A tyrosine projects from a helix of the Yarrowia large ribosomal subunit protein mL67, with nonpolar side chains close by and charged ones around them. This surface is the site for a 78-residue minibinder. Every structure and outcome here is a model's prediction about the interface, and none has been measured in a laboratory.

Target sequence: MAQYTKAMGTVRKYTPATLKRDGKPAFVYVYRHLQTGQVAYTQVPGVTEHHLNRQFKDPNWENKRPTMRQDLWRPMAVADFGDHQAACDAYDGLVYLRYKRTHDGKKDIKGWRKTNAAGNVWQDGQYRPVYTQEALADLSTVTEAVKVPVTIHWEDLWRRGAAESWPENADHSVLKRWDAIYPQSLEKRLAKEAKVPGETTAEQ

Starting binder: SFSEEEKKEIIKNAKIQIEIEKKGFYKNPVEFLQAFFRLKKLLGVDADDDDDDDYYDEFLYGGKNLVEFMERLIKKYQ

In silico complex, binder last:
């Protein structure tokens, strides 16, 4: 199955070496679809067909493959891992945890879903997964697992919830309004701010 | 290609993933991910050469059965 993807000119994810080579920061972008609430993870600004193909591999009625339309995808959070290896590990972890939820986790939450009169799991709109809550739980899990200092920049701080429910290595900030619209500007500004002495350095 | 110490570490982390999967992944997701990250590093899944990714895809998704994949790793390196 996976062998055919490579033969068809598959675009590979970034590695620590390619992030460094291309001058990209150690970020993971958490995008939310404005109409469906579905979440996609990226290593650079923008949700592409590649991300949807890998993160929504086996769509079903409960989790249909979302549209790619760039105007419908906005950052919900941007996590700065400060280390390229940690960022790649976190990205891989998030994609893996999504896979677990869509393929294994459904058995554990079977009782949360009701069937209609025809015996199908749901009628449209009645029993939707809470995608953003699941993604935030997974972000918290990977943040704890990588153990490096992580700064999470939120579109809206209320999505974080109580700060003490997050791992000790997580710091929280708020995305400026312009950066939620133009994520490329965020990448450049945060990289510039990271070089200013005394603000976020852990080495001193 | 792997030293005996590296082989032992691969087996150790594969056993951790099997144990956690069998006990219920949701009880210990952080420890599972740490073993996952260690295996990824040991096996060179994030190697600088970015054009041979069939192993990466199988590793990342574990095929249909994570336990079977981890058992194959243990058998290969024991």
């Amino acid at each position: 199955m996976a062998q055919y993807t490579k033969a068809m000119g598959t675009v590979r994810k970034y590695t620590p070496a390619t992030l460094k080579r291309d001058g990209k920061p150690a970020f993971v972008y958490v995008y939310r679809h404005l109409q469906t609430g579905q979440v996609a993870y990226t290593q650079v600004p923008g949700v592409t067909e590649h991300h949807l193909n890998r993160q929504f591999k086996d769509p079903n009625w409960e989790n249909k493959r979302p549209t790619m339309r760039q105007d419908l995808w906005r950052p919900m959070a941007v996590a700065d891992f400060g280390d390229h290896q940690a960022a790649c590990d976190a990205y891989d972890g998030l994609v893996y945890l999504r896979y677990k939820r869509t393929h294994d986790g459904k058995k554990d939450i079977k009782g949360w879903r009701k069937t209609n009169a025809a015996g199908n799991v749901w009628q449209d709109g009645q029993y939707r997964p809470v995608y953003t809550q699941e993604a935030l739980a997974d972000l918290s899990t990977v943040t704890e697992a990588v153990k490096v200092p992580v700064t999470i920049h939120w579109e809206d701080l209320w999505r974080r919830g109580a700060a003490e429910s997050w791992p000790e290595n997580a710091d929280h900030s708020v995305l400026k309004r312009w950066d939620a619209i133009y994520p490329q500007s965020l990448e450049k500004r945060l990289a510039k701010e990271a070089k200013v002495p005394g603000e976020t350095t852990a080495e001193q | 290609s792997f030293s005996e110490e590296e082989k032992k570490e691969i087996i150790k982390n594969a056993k951790i993933q099997i144990e956690i999967e069998k006990k219920g992944f949701y009880k210990n997701p952080v420890e599972f991910l740490q073993a996952f990250f260690r295996l990824k590093k040991l096996l060179g899944v994030d190697a600088d050469d970015d054009d041979d990714d069939d192993y990466y895809d199988e590793f990342l998704y574990g095929g249909k059965n994570l336990v079977e994949f981890m058992e194959r790793l243990i058998k290969k390196y024991q």

The tyrosine is the target's Y96. In the starting model, the binder's second helix lays F25 and F32 against it, while binder L33 and F37 cover a patch that includes target G93, L97, V142, A145 and V146. Binder K40 pairs with target D89 and D92. An aspartate-rich binder loop runs past target R12 and K13, and the third helix reaches target R54, V95 and Y99. Each round makes replacements in the incumbent, the best binder so far, and is compared with it.

Round 1. What happens with F37I, L60Q and Y61E?

Result: Predicted binding is reduced, and the incumbent stays. Binder F37 spans target D89, G93, A145 and V146, whereas the shorter, branched isoleucine reaches only D89. Binder Q60 only grazes target D92, and E61 gives up the tyrosine's packing on target V95 and Y99. The pose shifts as well. Lost nonpolar coverage is a likely cause, though no single replacement can be blamed.

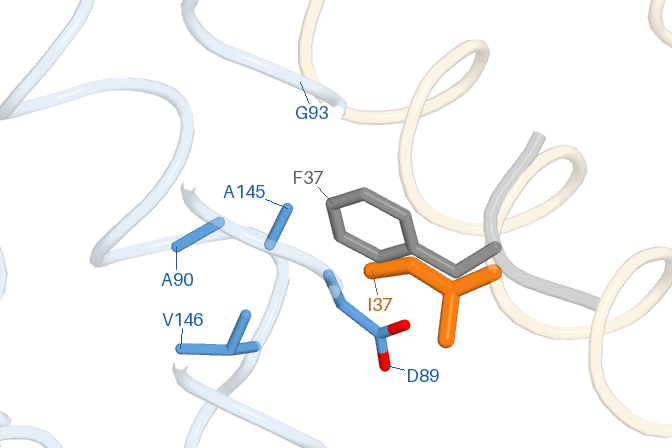
F37I near target D89, G93, A145 and V146, with the old side chain gray, the new one orange and target residues blue. Here and below, any dashes link polar atoms that lie close in one sampled model; the text follows the consensus of the predictions, so the two can differ.

Round 2. How does the binder fare with E21W, F25Y and D52V?

Result: Predicted binding is unchanged, so none is kept. In the first helix, W21 trades a salt bridge to target K100 for a hydrogen bond to Y96 and packing on Y96, Y99, K100 and H103. Meanwhile binder Y25 leaves the phenylalanine's place on target Y96, L97 and K100. These effects may cancel. Loop position 52 has no lasting contact either way.

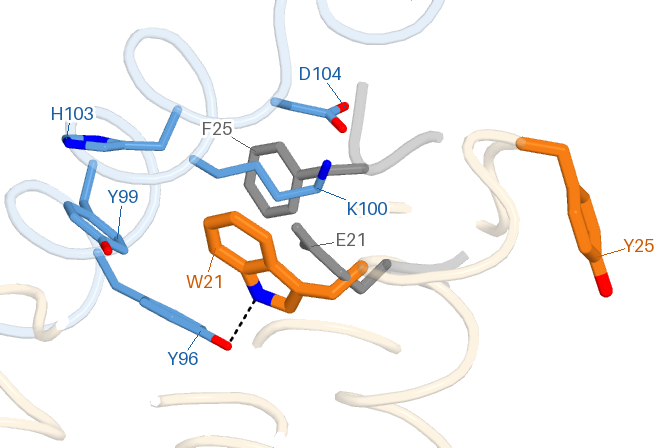
E21W and F25Y near target Y96, Y99, K100 and H103, with the old binder overlaid on the new pose.

Round 3. What follows from Y26R and L33D?

Result: A large predicted loss leaves the incumbent in place. The variant cannot be positioned with confidence, so only the old contacts are informative. Binder Y26 rests on target D108, and L33 on L97, V142 and A145. An aspartate in that nonpolar patch would shed water without finding a countercharge, which makes it the likelier cause.

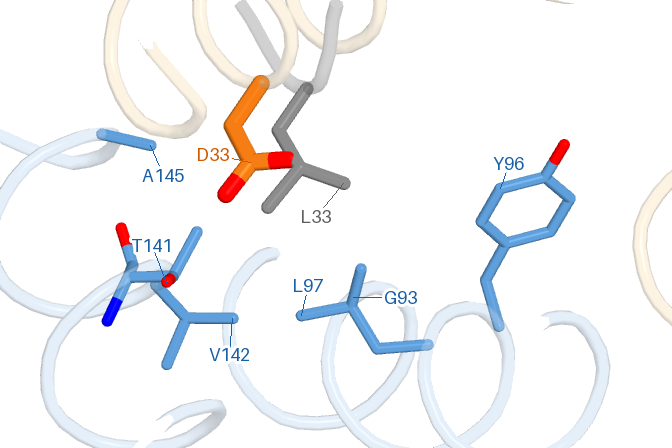
L33D near target L97, V142 and A145, with the variant overlaid on the earlier pose.

Round 4. What do K40R, D53N and D54E do?

Result: Predicted binding stays about level, and the incumbent is retained. Binder R40 preserves the positive charge and the salt bridge to target D92, though not the one to D89. Binder N53 loses a bridge to target R12, but binder D51 forms one, suggesting that the loop's aspartates can substitute for each other. Position 54 makes no stable contact before or after.

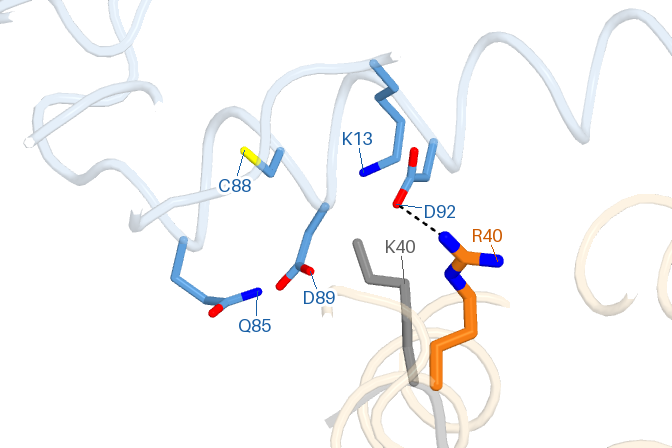
K40R beside target K13, D89 and D92.

Round 5. Where do V30L, D50G and Y61D lead?

Result: There is no clear predicted change, and nothing carries forward. Binder L30 sits on target E144 and A145 just as valine does, and G50 drops a contact with target R12. Binder D61 exchanges the ring's contacts with target R54, V95 and Y99 for a salt bridge to K57. The tyrosine thus seems replaceable, although new contacts from binder Y26 to target K100 and R101 may compensate.

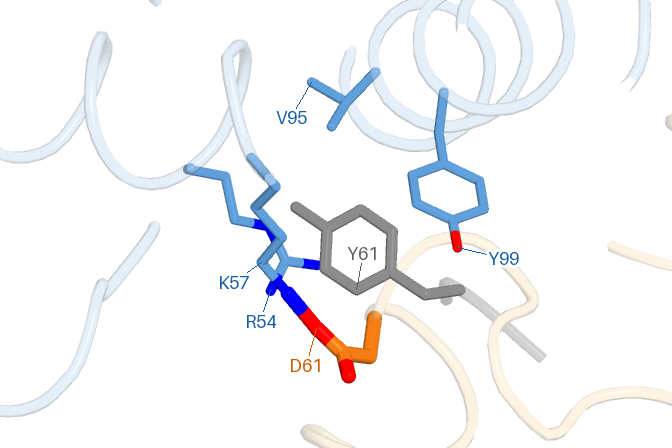
Y61D among target R54, K57, V95 and Y99.

Round 6. What is the effect of F37L, L60P and G63L?

Result: The set brings a predicted loss and is discarded. Like isoleucine, binder L37 touches only target D89, suggesting that a smaller hydrophobic group cannot span the ring's patch. Binder position 60 moves from target D92 to Y96, and its proline may also distort the third helix. Loop position 63 only brushes target Y99 in both designs.

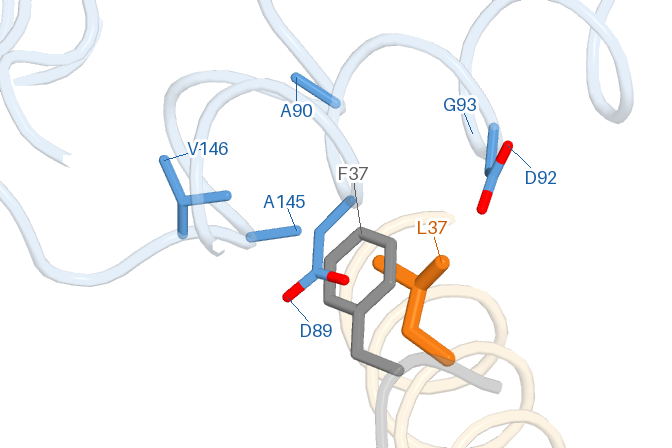
F37L near target D89, G93, A145 and V146.

Round 7. How do D46F and D48E compare with the incumbent?

Result: Predicted binding is essentially the same, and the incumbent holds. Binder D46 forms a salt bridge with target K13 and a hydrogen bond with Q85, but it also lies near the like charges of D89 and D92. F46 simply leans on K13, so lost attraction and relieved repulsion may balance. Binder E48 only skims target T15.

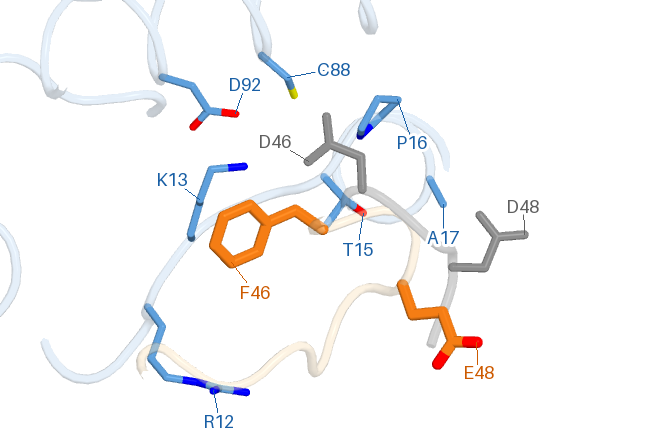
D46F and D48E near target K13, T15, P16 and D92.

Round 8. What comes of L33E and L66P?

Result: Predicted binding is sharply reduced, with no reliable pose, and both are dropped. Once again an acid replaces the leucine that covers target L97, V142 and A145, which supports a need for nonpolar character there. Binder L66 hardly reaches target Y96, but a proline could disrupt the fourth helix and contribute to the loss.

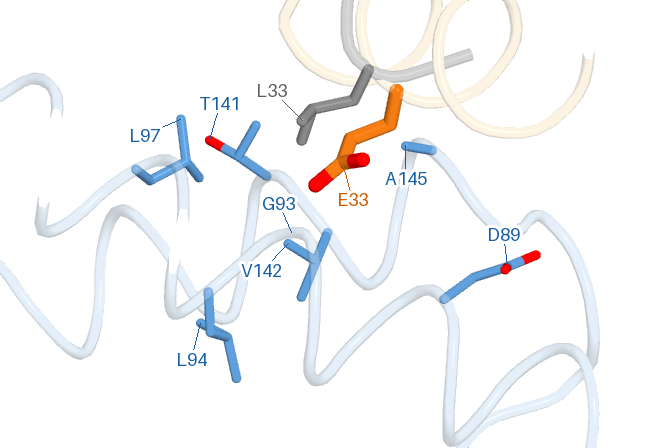
L33E near target L97, V142 and A145, with the variant overlaid on the earlier pose.

Round 9. How does the prediction respond to Y26N, F32V and D52Y?

Result: It shows a loss of binding, so the incumbent continues. Binder N26 lacks the tyrosine's contact with target D108. Binder V32 still meets target Y96, but offers less surface than an aromatic ring. In the loop, Y52 picks up target K13 and T15, apparently too little to offset the smaller side chains on the second helix.

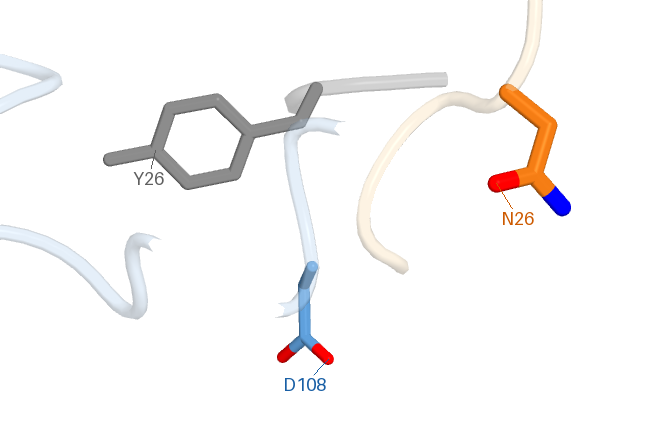
Y26N near target D108, with the old binder overlaid on the new pose.

Round 10. What happens with P29Q and L60M?

Result: Predicted binding is improved, and this variant becomes the incumbent. Binder M60 keeps leucine's contact with target D92 and adds V95, plausibly because its flexible, nonpolar chain reaches farther. Binder Q29 touches target T141 more lightly than proline does, but may suit the second helix better; on that helix, F36 gains target Y96. Either replacement, or both, could be responsible.

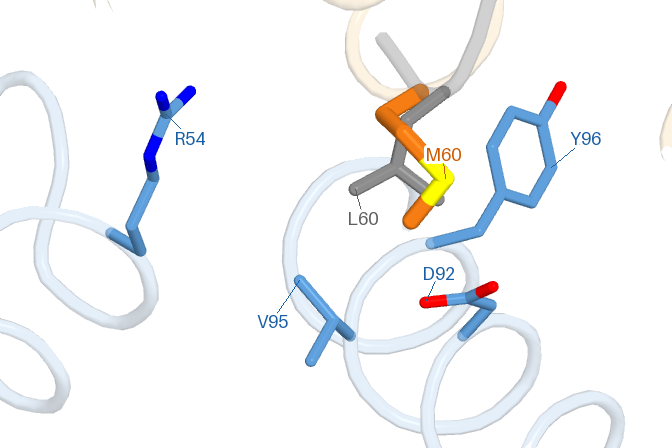
L60M among target R54, D92, V95 and Y96.

Round 11. What do A47Q, D48Q and D57Q do to this incumbent?

Result: They give a predicted gain, and all are carried forward. The glutamines themselves explain little: binder Q47 and Q48 lightly touch the region around target T15, and Q57 gives up a salt bridge to target R54. However, binder D51 now settles against target K13 and hydrogen-bonds to H50. Thinning the crowded negative charge may let the loop sit better.

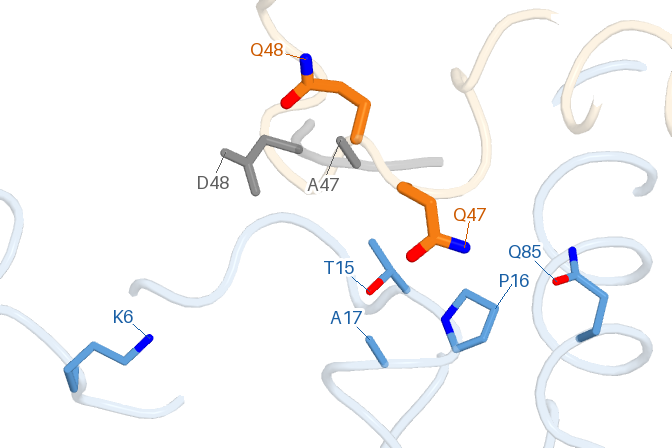
D48Q and A47Q near target T15, P16 and A17.

Round 12. How does the binder fare with F25M, F37N and K40E?

Result: The predicted loss is large, and the incumbent is kept. No dependable pose emerges. The variant lacks the binder ring that lies on target Y96, L97 and K100, as well as the ring over G93, A145 and V146. It also puts a negative charge where binder K40 pairs with target D89 and D92. Any of these could be costly.

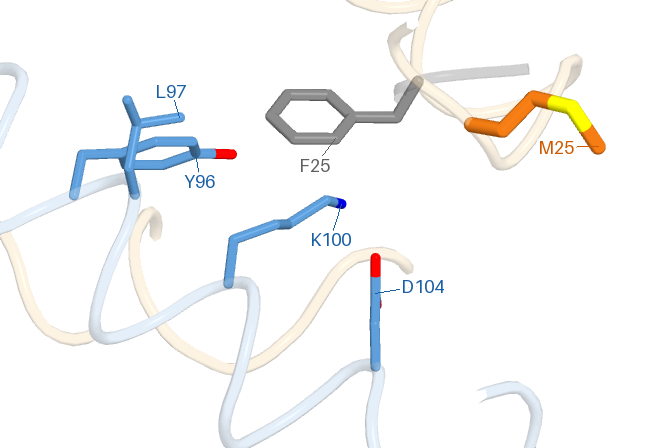
F25M near target Y96, L97 and K100, with the variant overlaid on the earlier pose.

Round 13. What follows from F37N, D46E and Y56D?

Result: Predicted binding is greatly reduced, the placement is uncertain, and the set is discarded. A small, polar asparagine seems ill suited to binder F37's patch. Binder Y56 hydrogen-bonds to target D92, which an aspartate could instead repel. D46E alters the binder's partner for target Q85, but is chemically the mildest change.

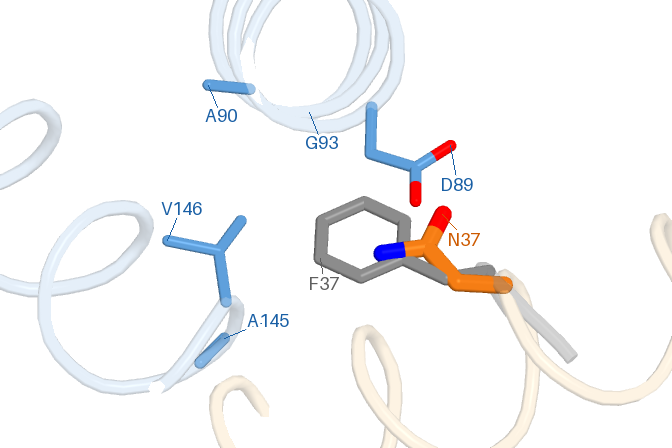
F37N near target G93, A145 and V146, with the variant overlaid on the earlier pose.

Round 14. What is the effect of F36A and D51G?

Result: Predicted binding is reduced, so neither is adopted. Binder A36 loses the ring's contacts with target D92 and Y96, and neighboring L33 and F37 lose target V142 and V146, respectively. Binder G51 forfeits a hydrogen bond to target H50 and a salt bridge to R54. Both replacements remove plausible supports, and their shares cannot be separated.

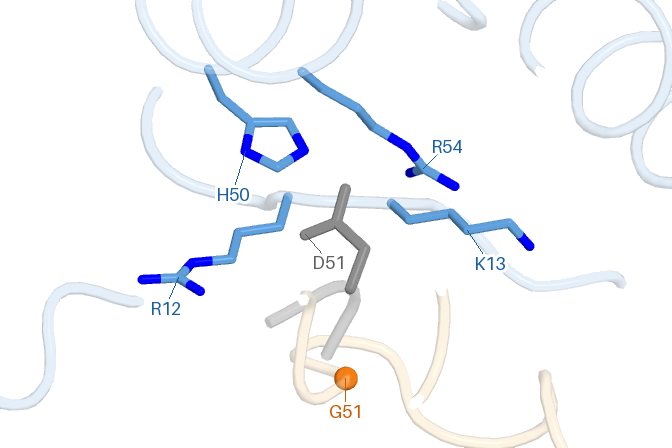
D51G near target R12, K13, H50 and R54.

Round 15. Where do Q34I, D52E and L66V lead?

Result: The incumbent stays, with predicted binding unchanged. Binder I34 rests on target A145 as glutamine does. Binder E52 keeps the salt bridge to target R12 while losing the one to R54, and position 66 remains at the fringe of target Y96. Largely preserved contacts fit the flat outcome.

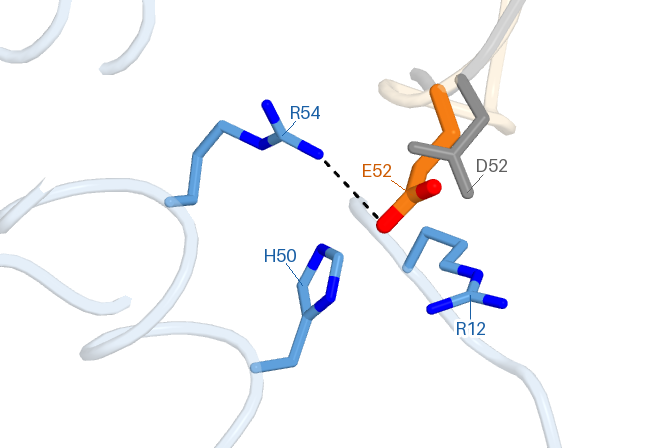
D52E near target R12, H50 and R54.

Round 16. What comes of F32Y and K40D?

Result: A large predicted loss rules out the pair, and no trustworthy pose is found. Binder D40 would face target D89 and D92 with a like charge. Repulsion fits the pattern at this position, where arginine is tolerated and both acids accompany large losses. The hydroxyl added at binder position 32, beside target Y96, may also contribute.

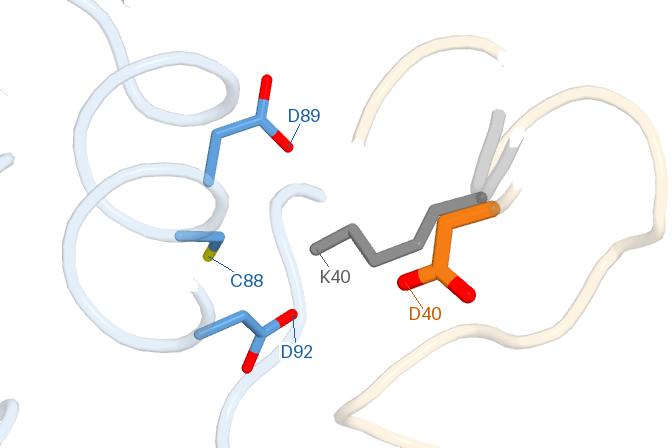
K40D near target C88, D89 and D92, with the variant overlaid on the earlier pose.

Round 17. How do Q34Y, Q57Y and M60H compare with the incumbent?

Result: They bring a predicted loss and are not kept. Binder Y34 trades target A145 for K147, and Y57 leans on target K57. Binder H60, more polar and rigid than methionine, only grazes target D92, Y96 and Y99. Elsewhere, binder F37 loses target G93 and D51 loses H50, so the new rings may unsettle established contacts.

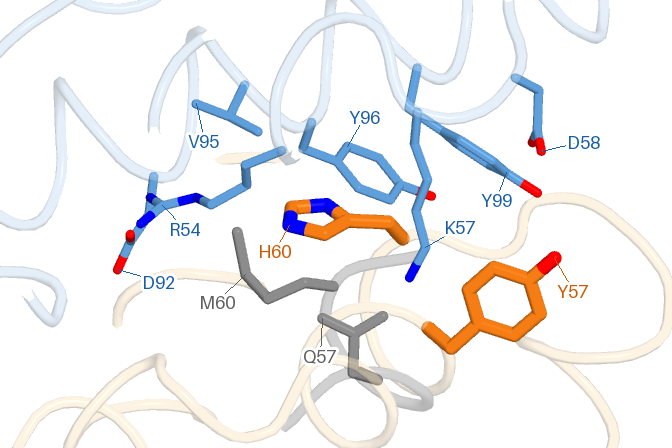
M60H and Q57Y near target K57, D92, Y96 and Y99.

Round 18. What happens with L33F, F37R and G63H?

Result: Predicted binding is strongly reduced, and the incumbent stands. Binder F33 moves off target L97 and T141 toward D89 and G93. Binder R37 forms a salt bridge to target D89 but no longer covers G93 or A145. Binder H63 gains target Y96, while F25 loses it. The new contacts apparently cannot make up for the disturbed nonpolar fit.

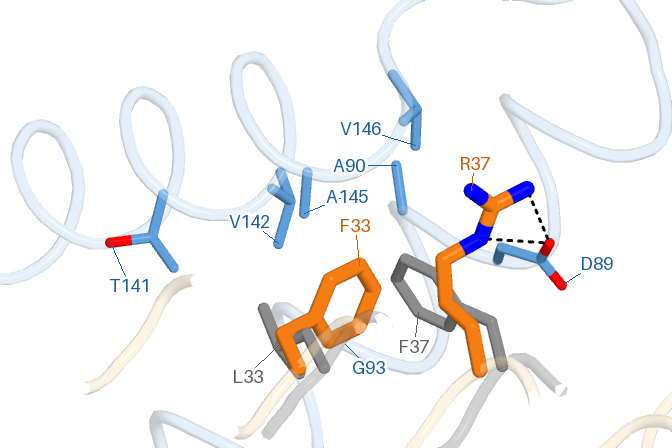
L33F and F37R near target D89, G93, V142 and A145.

The best design overall comes from round 11 and carries P29Q, A47Q, D48Q, D57Q and L60M. Its predicted binding is greatly improved over the start, and its interface is modelled with confidence.

Final binder: SFSEEEKKEIIKNAKIQIEIEKKGFYKNQVEFLQAFFRLKKLLGVDQQDDDDDDYYQEFMYGGKNLVEFMERLIKKYQ

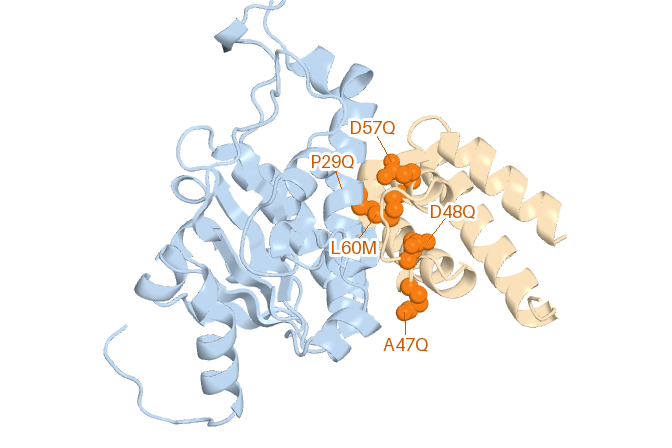
The whole final complex, with the target pale blue, the binder pale orange and side chains that differ from the start as orange spheres.

Because replacements always come in groups, what this target wants has to be inferred from patterns. The predictions favor a nonpolar face on the binder's second helix: leucine at 33 for target L97, V142 and A145, and phenylalanine at 37 across G93, A145 and V146. They also favor keeping the binder's phenylalanines at 25, 32 and 36 around target Y96, although a variant with tyrosine at 25 holds level. Binder position 40 should be positive, facing target D89 and D92, and position 60 does best with a flexible, nonpolar methionine.

In the binder's loop and third helix, the predictions favor less crowded negative charge, while keeping acids at 51 and 52 near target R54 and R12. Binder positions 21, 30, 46 and 61 appear more forgiving. The changes they disfavor are acids at binder 33 or 40, smaller or polar side chains at 37, smaller ones at 32 or 36, and new prolines within helices.